The target was a CBS domain-containing protein from Oxalobacteraceae.

Target sequence: MDKPISTLMSPDVTTVRADDTIEAVGATLRSSGLTFVPVVDAPGDTVLGIISAEDIVRFEGAKRDPASVRAWEICSYKPVEVTADASACDVARLMVERQVHHVVVMDEDSLVGVVSSLDYVKEFIK

Starting minibinder sequence: MSERERERRKAIFEAWIERFEEAQERGGDAEDYERLLEEADALRAAFGPDLIRELLREFRRRR

The two are predicted to dock like this:
């Protein structure tokens, strides 16, 4: 499909703050049913990184108190970022190449959406 | 805090980020991960939340 990724993305993005505890991040993921969440600077749209459910599992293996560790301490600082007008096909290919299940969608310096593998599945079954 | 000291702390923080990113890319072992977390805790304690936030913002702008 050769449509802009903006047509597939989720524009109402749940985020967490760099200074949020991992306990709070975990609660956010659970309450929202999300498998990843962007980490932003407060108050703003600057994306500092992402935290995935995989990152939380890795953190749990370290057996640290999640109330004492902050989001910036465990986030991935190299999220895959695409522009809103990027081809959905190109983004899917990039996700496979980079072996990621999520990308963040940017408009210049602003976070405008997120895309997951599930968004492509939803599009496929339309 | 002096400009020279701030630049020293910035360099330390950015070096930690780069080592953390490299470990994530390699799929580093649990001991490396735990050591990096301990270093992050020390940086948070030594630098304080305001400086950490500023340095994170500066790091992302360069990317």
């Amino acid at each position: 499909m050769d449509k802009p990724i903006s047509t597939l993305m989720s524009p109402d993005v749940t985020t967490v703050r760099a200074d949020d505890t991992i306990e709070a991040v975990g609660a956010t993921l659970r309450s929202s049913g999300l498998t990843f969440v962007p980490v932003v600077d407060a108050p703003g749209d600057t994306v500092l990184g992402i935290i995935s459910a995989e990152d939380i599992v890795r953190f749990e293996g370290a057996k640290r108190d999640p109330a004492s560790v902050r989001a910036w301490e465990i986030c991935s600082y190299k999220p895959v970022e695409v522009t809103a007008d990027a081809s959905a096909c190109d983004v899917a290919r990039l996700m496979v190449e980079r072996q990621v299940h999520h990308v963040v969608v940017m408009d210049e310096d602003s976070l405008v959406g997120v895309v997951s593998s599930l968004d492509y599945v939803k599009e496929f079954i339309k | 805090m002096s400009e020279r000291e701030r630049e020293r702390r910035k360099a330390i923080f950015e070096a930690w980020i780069e080592r953390f990113e490299e470990a994530q890319e390699r799929g580093g072992d649990a001991e490396d991960y735990e050591r990096l977390l301990e270093e992050a805790d020390a940086l948070r304690a030594a630098f304080g939340p305001d400086l950490i936030r500023e340095l994170l913002r500066e790091f992302r702008r360069r990317r």

All structures and binding effects described here were predicted from modelled interfaces, and none was measured.

The predicted binding call for p.Leu37Ile was a loss. In helix 2 of the binder, leucine had rested on target Phe59, and isoleucine additionally reached target Arg64, Val69 and Ile74. Binder Tyr33, however, lost its packing on target Phe59 and Ala62, so the β-branched side chain may have gained contacts at a neighbour's expense.

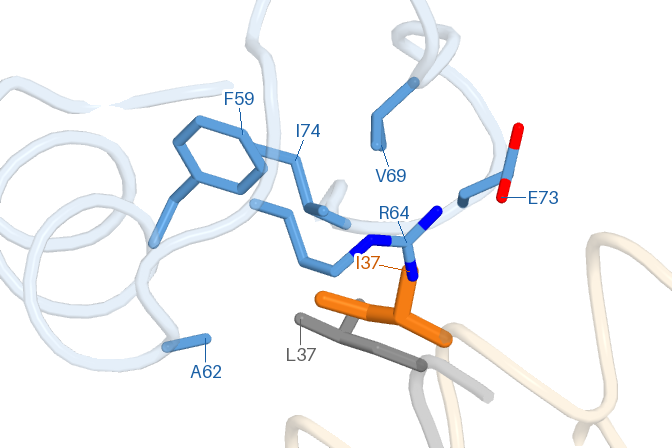
The p.Leu37Ile site near target Phe59, Arg64, Val69 and Ile74, with the old side chain gray, the new one orange and target residues blue. Dashes in these pictures mark polar contacts in a single prediction; the text counts only contacts that most of the models share.

For the p.Phe13Leu + p.Glu25Met + p.Asp41Glu + p.Leu56Met mutant, the computed result was a large loss of binding, with no reliable pose. In the parent sequence, Phe13 and Leu56 had both lain against target Trp72, while Glu25 and Asp41 had formed salt bridges with target Lys78 and Arg64. Packing and charge pairing were altered together, leaving the cause unresolved.

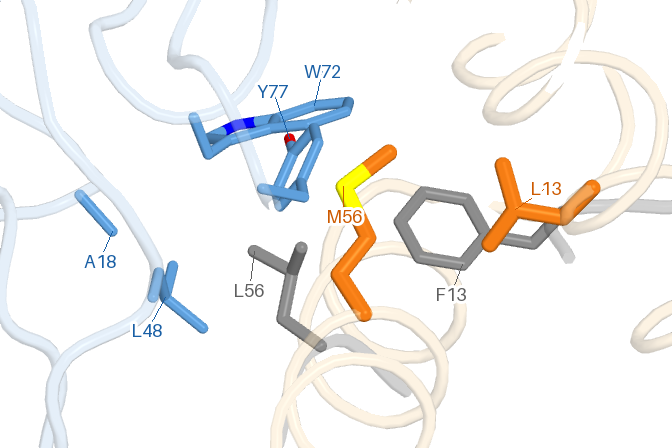
The p.Leu56Met and p.Phe13Leu changes with target Leu48, Trp72 and Tyr77.

Carrying p.Arg63Glu, the binder was predicted to interact far more weakly than the parent sequence and could not be placed with confidence. Its terminal arginine had hydrogen-bonded to the backbone of target Tyr77 and lain against target Lys78. Glutamate removed a like-charge pairing with that lysine but could not donate a side-chain hydrogen bond, which probably mattered more.

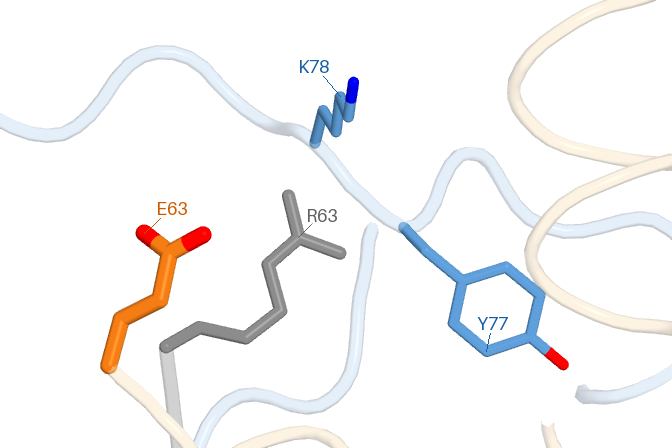
The p.Arg63Glu mutant laid onto the parent pose beside target Tyr77 and Lys78.

Introducing p.Ile17Asp + p.Glu21Ile + p.Glu34Tyr + p.Glu38Arg was a major setback for predicted binding, and no dependable complex emerged. Binder Ile17 and Glu21 in helix 1 had covered target Tyr77, with Glu21 also meeting target Lys78. In helix 2, Glu34 had touched target Ala62 and Glu38 had grazed target Arg64. Putting aspartate against an aromatic ring was plausibly costly, although that change was not isolated.

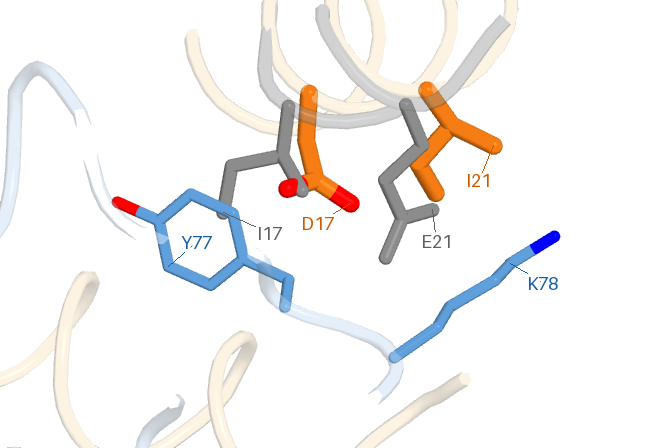
The p.Glu21Ile and p.Ile17Asp changes laid onto the parent pose at target Tyr77 and Lys78.

When p.Ile52Thr + p.Leu56His was introduced, the modelled complex was much weaker and its geometry uncertain. Both original helix 3 residues had contacted target Trp72, and Leu56 also reached target Leu48 and Tyr77. The more polar replacements presumably suited this hydrophobic patch poorly.

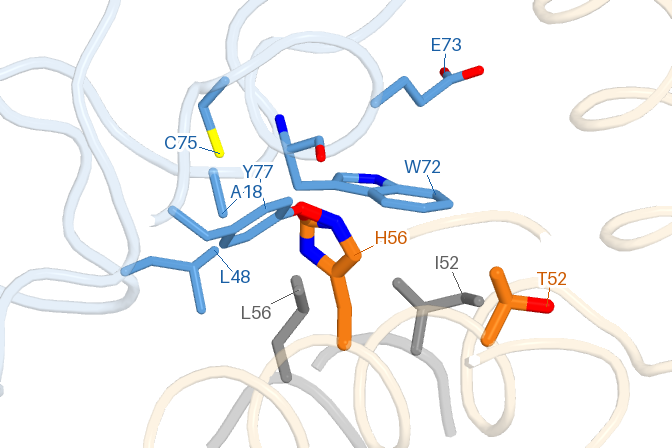
The p.Leu56His and p.Ile52Thr changes near target Leu48, Trp72 and Tyr77.

The predicted call for p.Leu56Met alone was a large loss, without a trustworthy pose. Methionine kept the position hydrophobic, which suggested that leucine's compact, branched shape mattered between target Leu48, Trp72 and Tyr77. This change might also have sufficed to weaken the earlier mutant containing it.

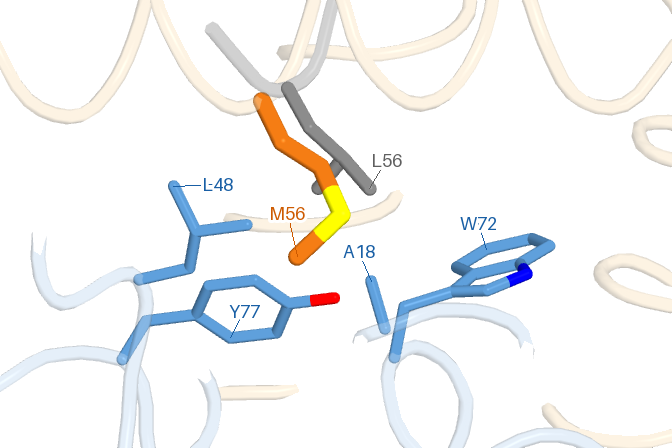
The p.Leu56Met change among target Ala18, Leu48, Trp72 and Tyr77.

Computed binding of the p.Phe59Tyr + p.Arg60Met mutant fell far below that of the parent sequence, and its placement was unresolved. Binder Phe59 had only brushed target Tyr77, whereas binder Arg60 had hydrogen-bonded to the target Val47 backbone, leaned on target Leu48 and paired with target Glu81. Methionine could replace neither polar interaction, making it the likelier, though unproven, cause.

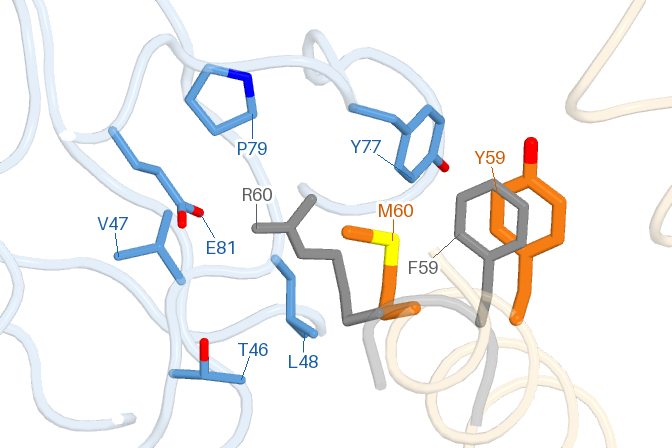
The p.Arg60Met and p.Phe59Tyr changes with target Val47, Leu48, Tyr77 and Glu81.

With p.Ile17Met + p.Arg53Leu + p.Leu56Met + p.Phe59Ile, the binder formed a predicted interaction weaker than that of the parent sequence. Both methionines kept their predecessors' partners, but Leu53 gave up the salt bridge to target Asp19 and Ile59 had no persistent contact. Binder Arg44 also lost its hydrogen bond to the target Ser68 backbone. The contacts did not explain why this combination suffered less than p.Leu56Met alone.

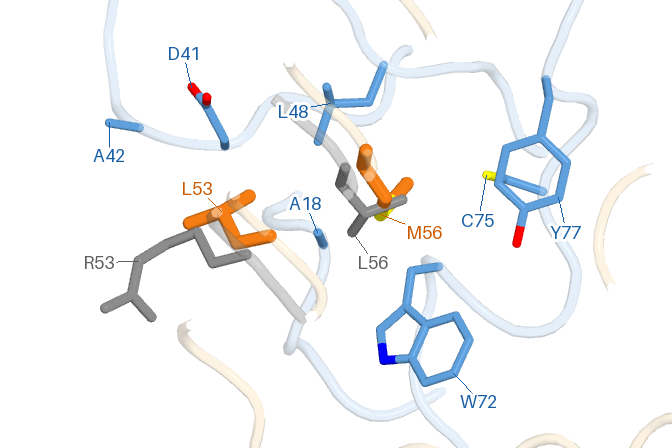
The p.Leu56Met and p.Arg53Leu changes near target Ala18, Asp41, Leu48, Trp72 and Tyr77.

In the model, p.Glu21Asp + p.Phe59Met was a severe setback for binding. The shorter Asp21 only skimmed target Tyr77 and Lys78, where glutamate had packed, and binder Met59 lost the light contact with target Tyr77. The salt bridge from binder Glu25 to target Lys78 also disappeared, suggesting that this edge of the interface had loosened.

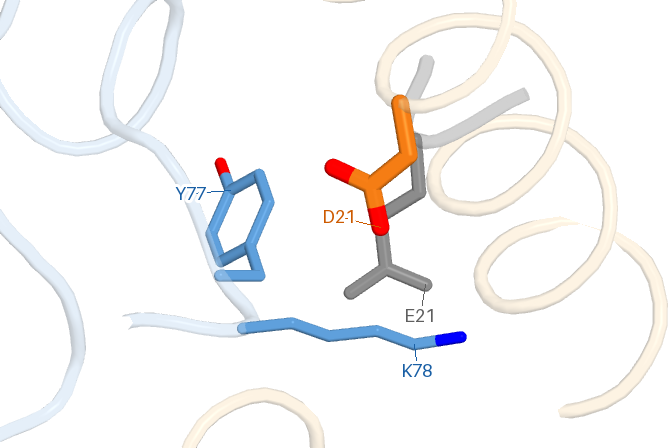
The p.Glu21Asp change beside target Tyr77 and Lys78.

When p.Phe13Pro + p.Arg53Tyr was introduced, the predicted complex was far weaker and had no reliable arrangement. Proline removed the aromatic partner of target Trp72 and could have distorted helix 1, while tyrosine lacked the charge that binder Arg53 had offered target Asp19. Either could have contributed.

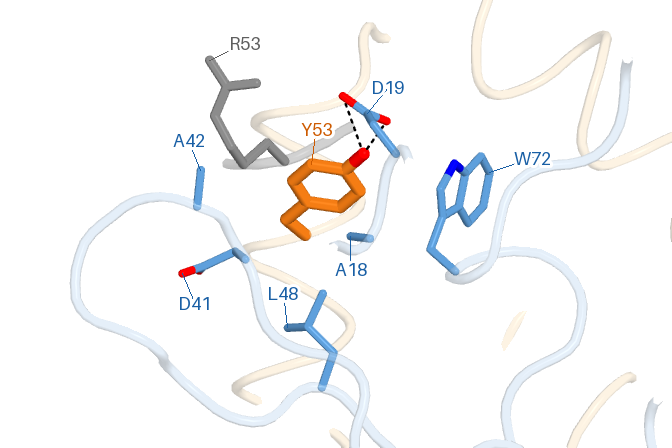
The p.Arg53Tyr change near target Asp19, Asp41, Leu48 and Trp72.

The computed binding call for p.Phe13Val + p.Arg57Leu was a large loss, with the pose left uncertain. Valine offered less surface to target Trp72 than phenylalanine had, and leucine could not maintain the salt bridge from helix 3 to target Asp41. Their effects were not separated.

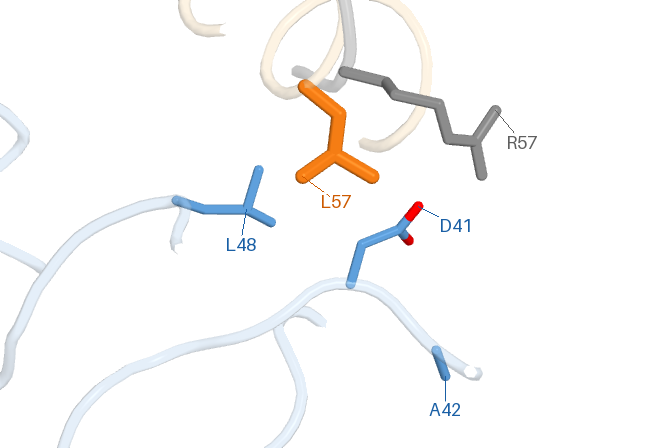
The p.Arg57Leu change laid onto the parent pose near target Asp41, Ala42 and Leu48.

For the p.Phe20Tyr mutant, the result was a predicted gain in binding over the parent sequence. The helix 1 ring still lay on target Ile74 and Tyr77, and the residue now hydrogen-bonded to the backbone of target Ile74 and Cys75. The added hydroxyl apparently satisfied main-chain polar groups without sacrificing packing. This mutant became the parent sequence.

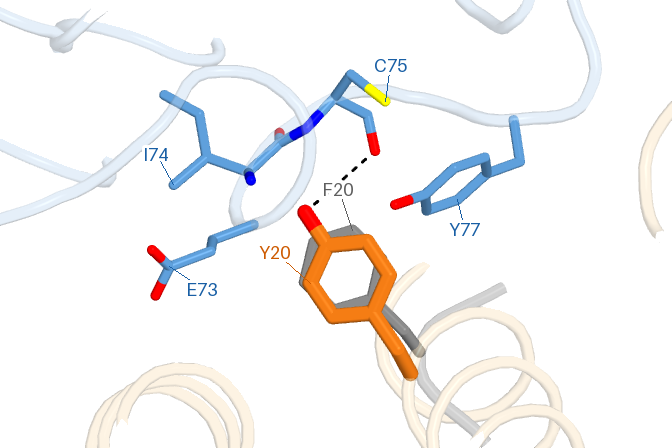
The p.Phe20Tyr change with target Ile74, Cys75 and Tyr77.

Carrying p.Gln24Arg + p.Ala40Ser, the binder was predicted to interact more strongly than the parent sequence. Gln24 had hydrogen-bonded to target Ser76. Arginine packed there instead and reached target Asp55 for a salt bridge, despite the nearby positive charge of target Arg58. In helix 2, Ser40 kept alanine's fit against target Trp72 and Glu73 and added a hydrogen bond to the latter. Together these seemed to outweigh the lost salt bridge between binder Asp41 and target Arg64, and both changes were carried forward.

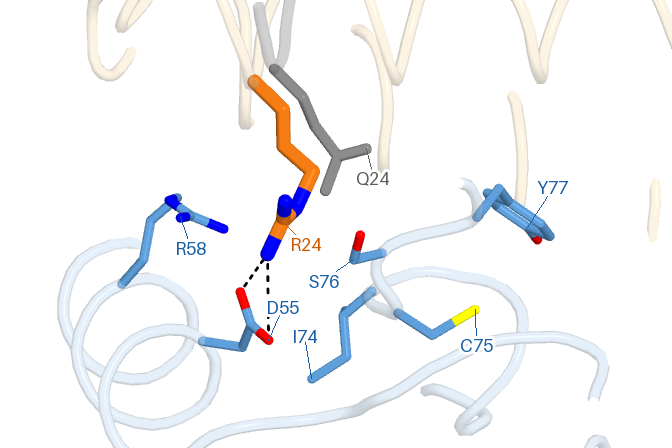
The p.Gln24Arg change near target Asp55, Arg58 and Ser76.

Introduced into this binder, p.Arg44Trp was a large setback for predicted binding. The helix 2 arginine had paired with target Glu73 and hydrogen-bonded to the target Ser68 backbone. Tryptophan traded both interactions for packing on target Asp19, Arg70 and Trp72, and binder Tyr20 lost its bond to target Cys75. Extra bulk appeared to be a poor substitute for those polar links.

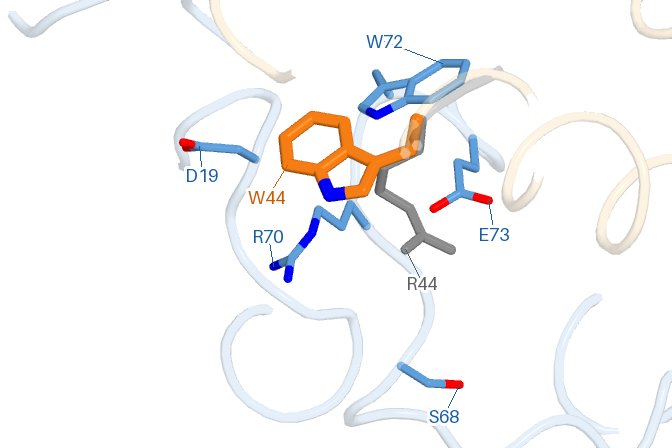
The p.Arg44Trp change among target Asp19, Ser68, Arg70, Trp72 and Glu73.

When p.Glu25Asp + p.Gly28Met + p.Ala30Gln + p.Asp32Glu was introduced, the modelled complex was tighter. Binder positions 28 and 30, in the loop and early helix 2, had made no lasting contact. Now Met28 lay against target Arg58, while Gln30 hydrogen-bonded to that residue's backbone and touched target Gly61. Asp25 preserved the salt bridge to target Lys78, and Glu32 stayed off the interface. The wider footprint was the likely benefit, though no change was tested separately. All four entered the parent sequence.

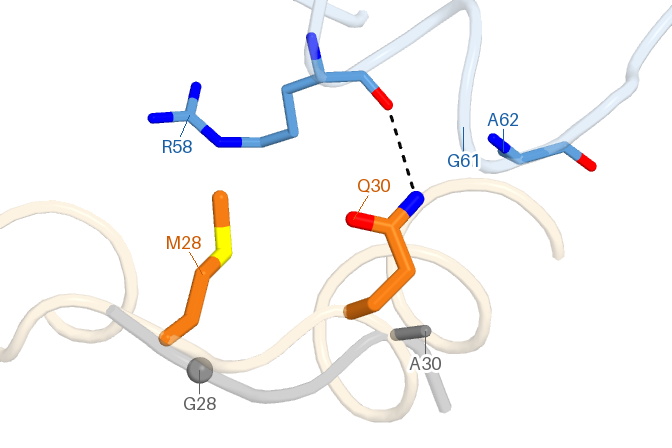
The p.Ala30Gln and p.Gly28Met changes with target Arg58, Gly61 and Ala62.

The predicted call for p.Ile17Tyr + p.Arg44Lys was a large loss. Tyr17 stayed on target Tyr77 and added hydrogen bonds to the backbone of target Cys75 and Tyr77. Lys44 retained the salt bridge to target Glu73 but, like tryptophan, missed the target Ser68 backbone. Binder Phe13 and Trp16 both came away from target Trp72, suggesting a shift that cost more than the new bonds returned.

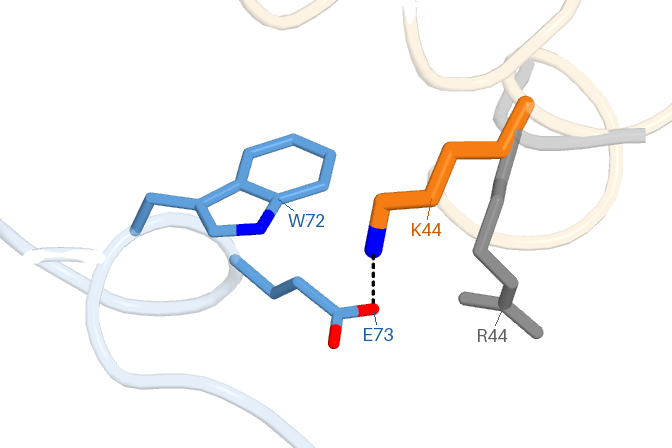
The p.Arg44Lys change near target Trp72 and Glu73, with the old binder laid onto the new pose.

Computed binding of the p.Lys10Arg + p.Glu21Val + p.Ser40Ala + p.Asp41Ser mutant was roughly at parity with the parent sequence. Binder position 10 remained out of contact. Val21 kept the packing on target Tyr77 and Lys78 without glutamate's backbone hydrogen bond. Ala40 lost the bond to target Glu73, while Ser41 replaced a salt bridge to target Arg64 with hydrogen bonds to both Arg64 and Glu73, perhaps compensating. The parent sequence was retained.

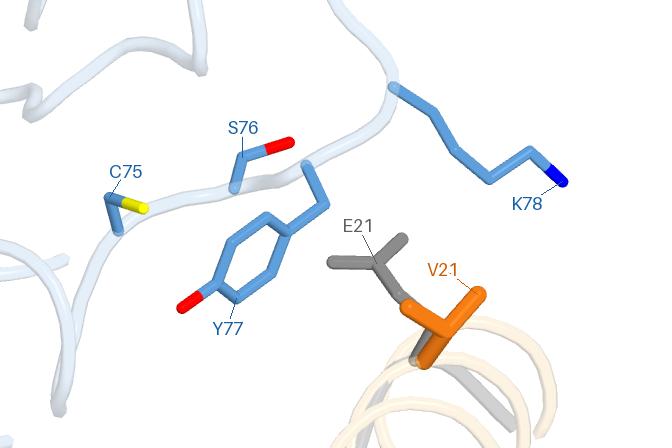
The p.Glu21Val change beside target Ser76, Tyr77 and Lys78.

With p.Ser40Ala + p.Arg44Trp + p.Ile52Val + p.Leu56Arg, the binder's predicted interaction was much weaker than that of the parent sequence. Ala40 lost steady contact, Trp44 gave up arginine's polar links, and Val52 stayed on target Trp72. Arg56 found salt bridges with target Asp19 and Asp41 but left target Tyr77, while binder Trp16 lost target Trp72 and Glu73. The new charge pairs apparently could not make up for the disturbed centre.

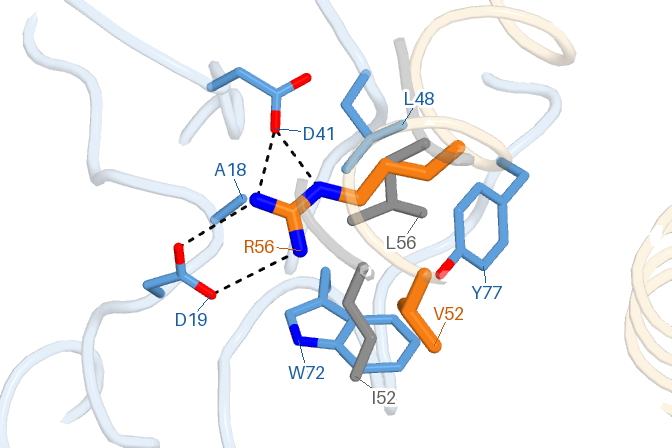
The p.Leu56Arg and p.Ile52Val changes near target Asp19, Asp41, Leu48, Trp72 and Tyr77.

The best design carried p.Phe20Tyr + p.Gln24Arg + p.Glu25Asp + p.Gly28Met + p.Ala30Gln + p.Asp32Glu + p.Ala40Ser. It was predicted to bind far better than the starting design, with a confidently modelled interface.

Final sequence: MSERERERRKAIFEAWIERYEEARDRGMDQEEYERLLEESDALRAAFGPDLIRELLREFRRRR

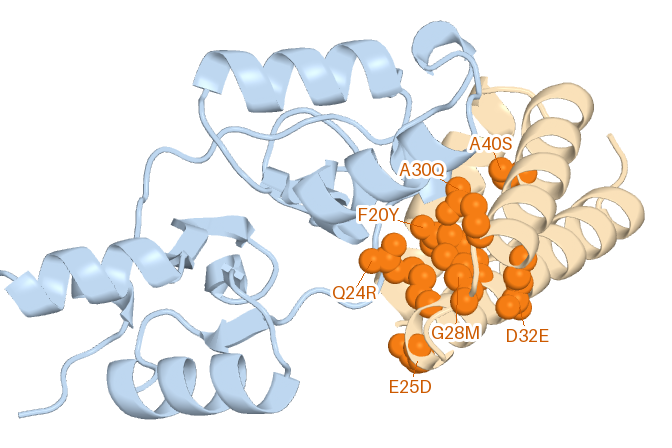
The final complex, with the target pale blue, the binder pale orange and side chains that differ from the start as orange spheres.

Overall, the predictions favored preserving the hydrophobic cover over target Trp72 and Tyr77: aromatic residues at binder positions 13 and 16, isoleucine at 17 and 52, and leucine at 56. Leucine was also preferred to isoleucine at binder position 37, against target Phe59. Around this centre, they favored arginines at binder positions 44, 60 and 63, which hydrogen-bonded to the target backbone, with the first two also pairing with target Glu73 and Glu81. Binder Arg57 and an acidic residue at 25 answered target Asp41 and Lys78. Much of this evidence came from combined changes, so individual requirements remained inferences.

The predicted gains came from adding interactions while keeping existing packing, most clearly with binder Tyr20 reaching the backbone of target Ile74 and Cys75. Binder Arg24 with Ser40 engaged target Asp55 and Glu73, and the group including Met28 and Gln30 extended the interface around target Arg58. The predictions disfavored polar or reshaped side chains in the hydrophobic centre, replacing the backbone-binding arginines, and any new contact gained by pulling the binder's aromatic residues off target Trp72.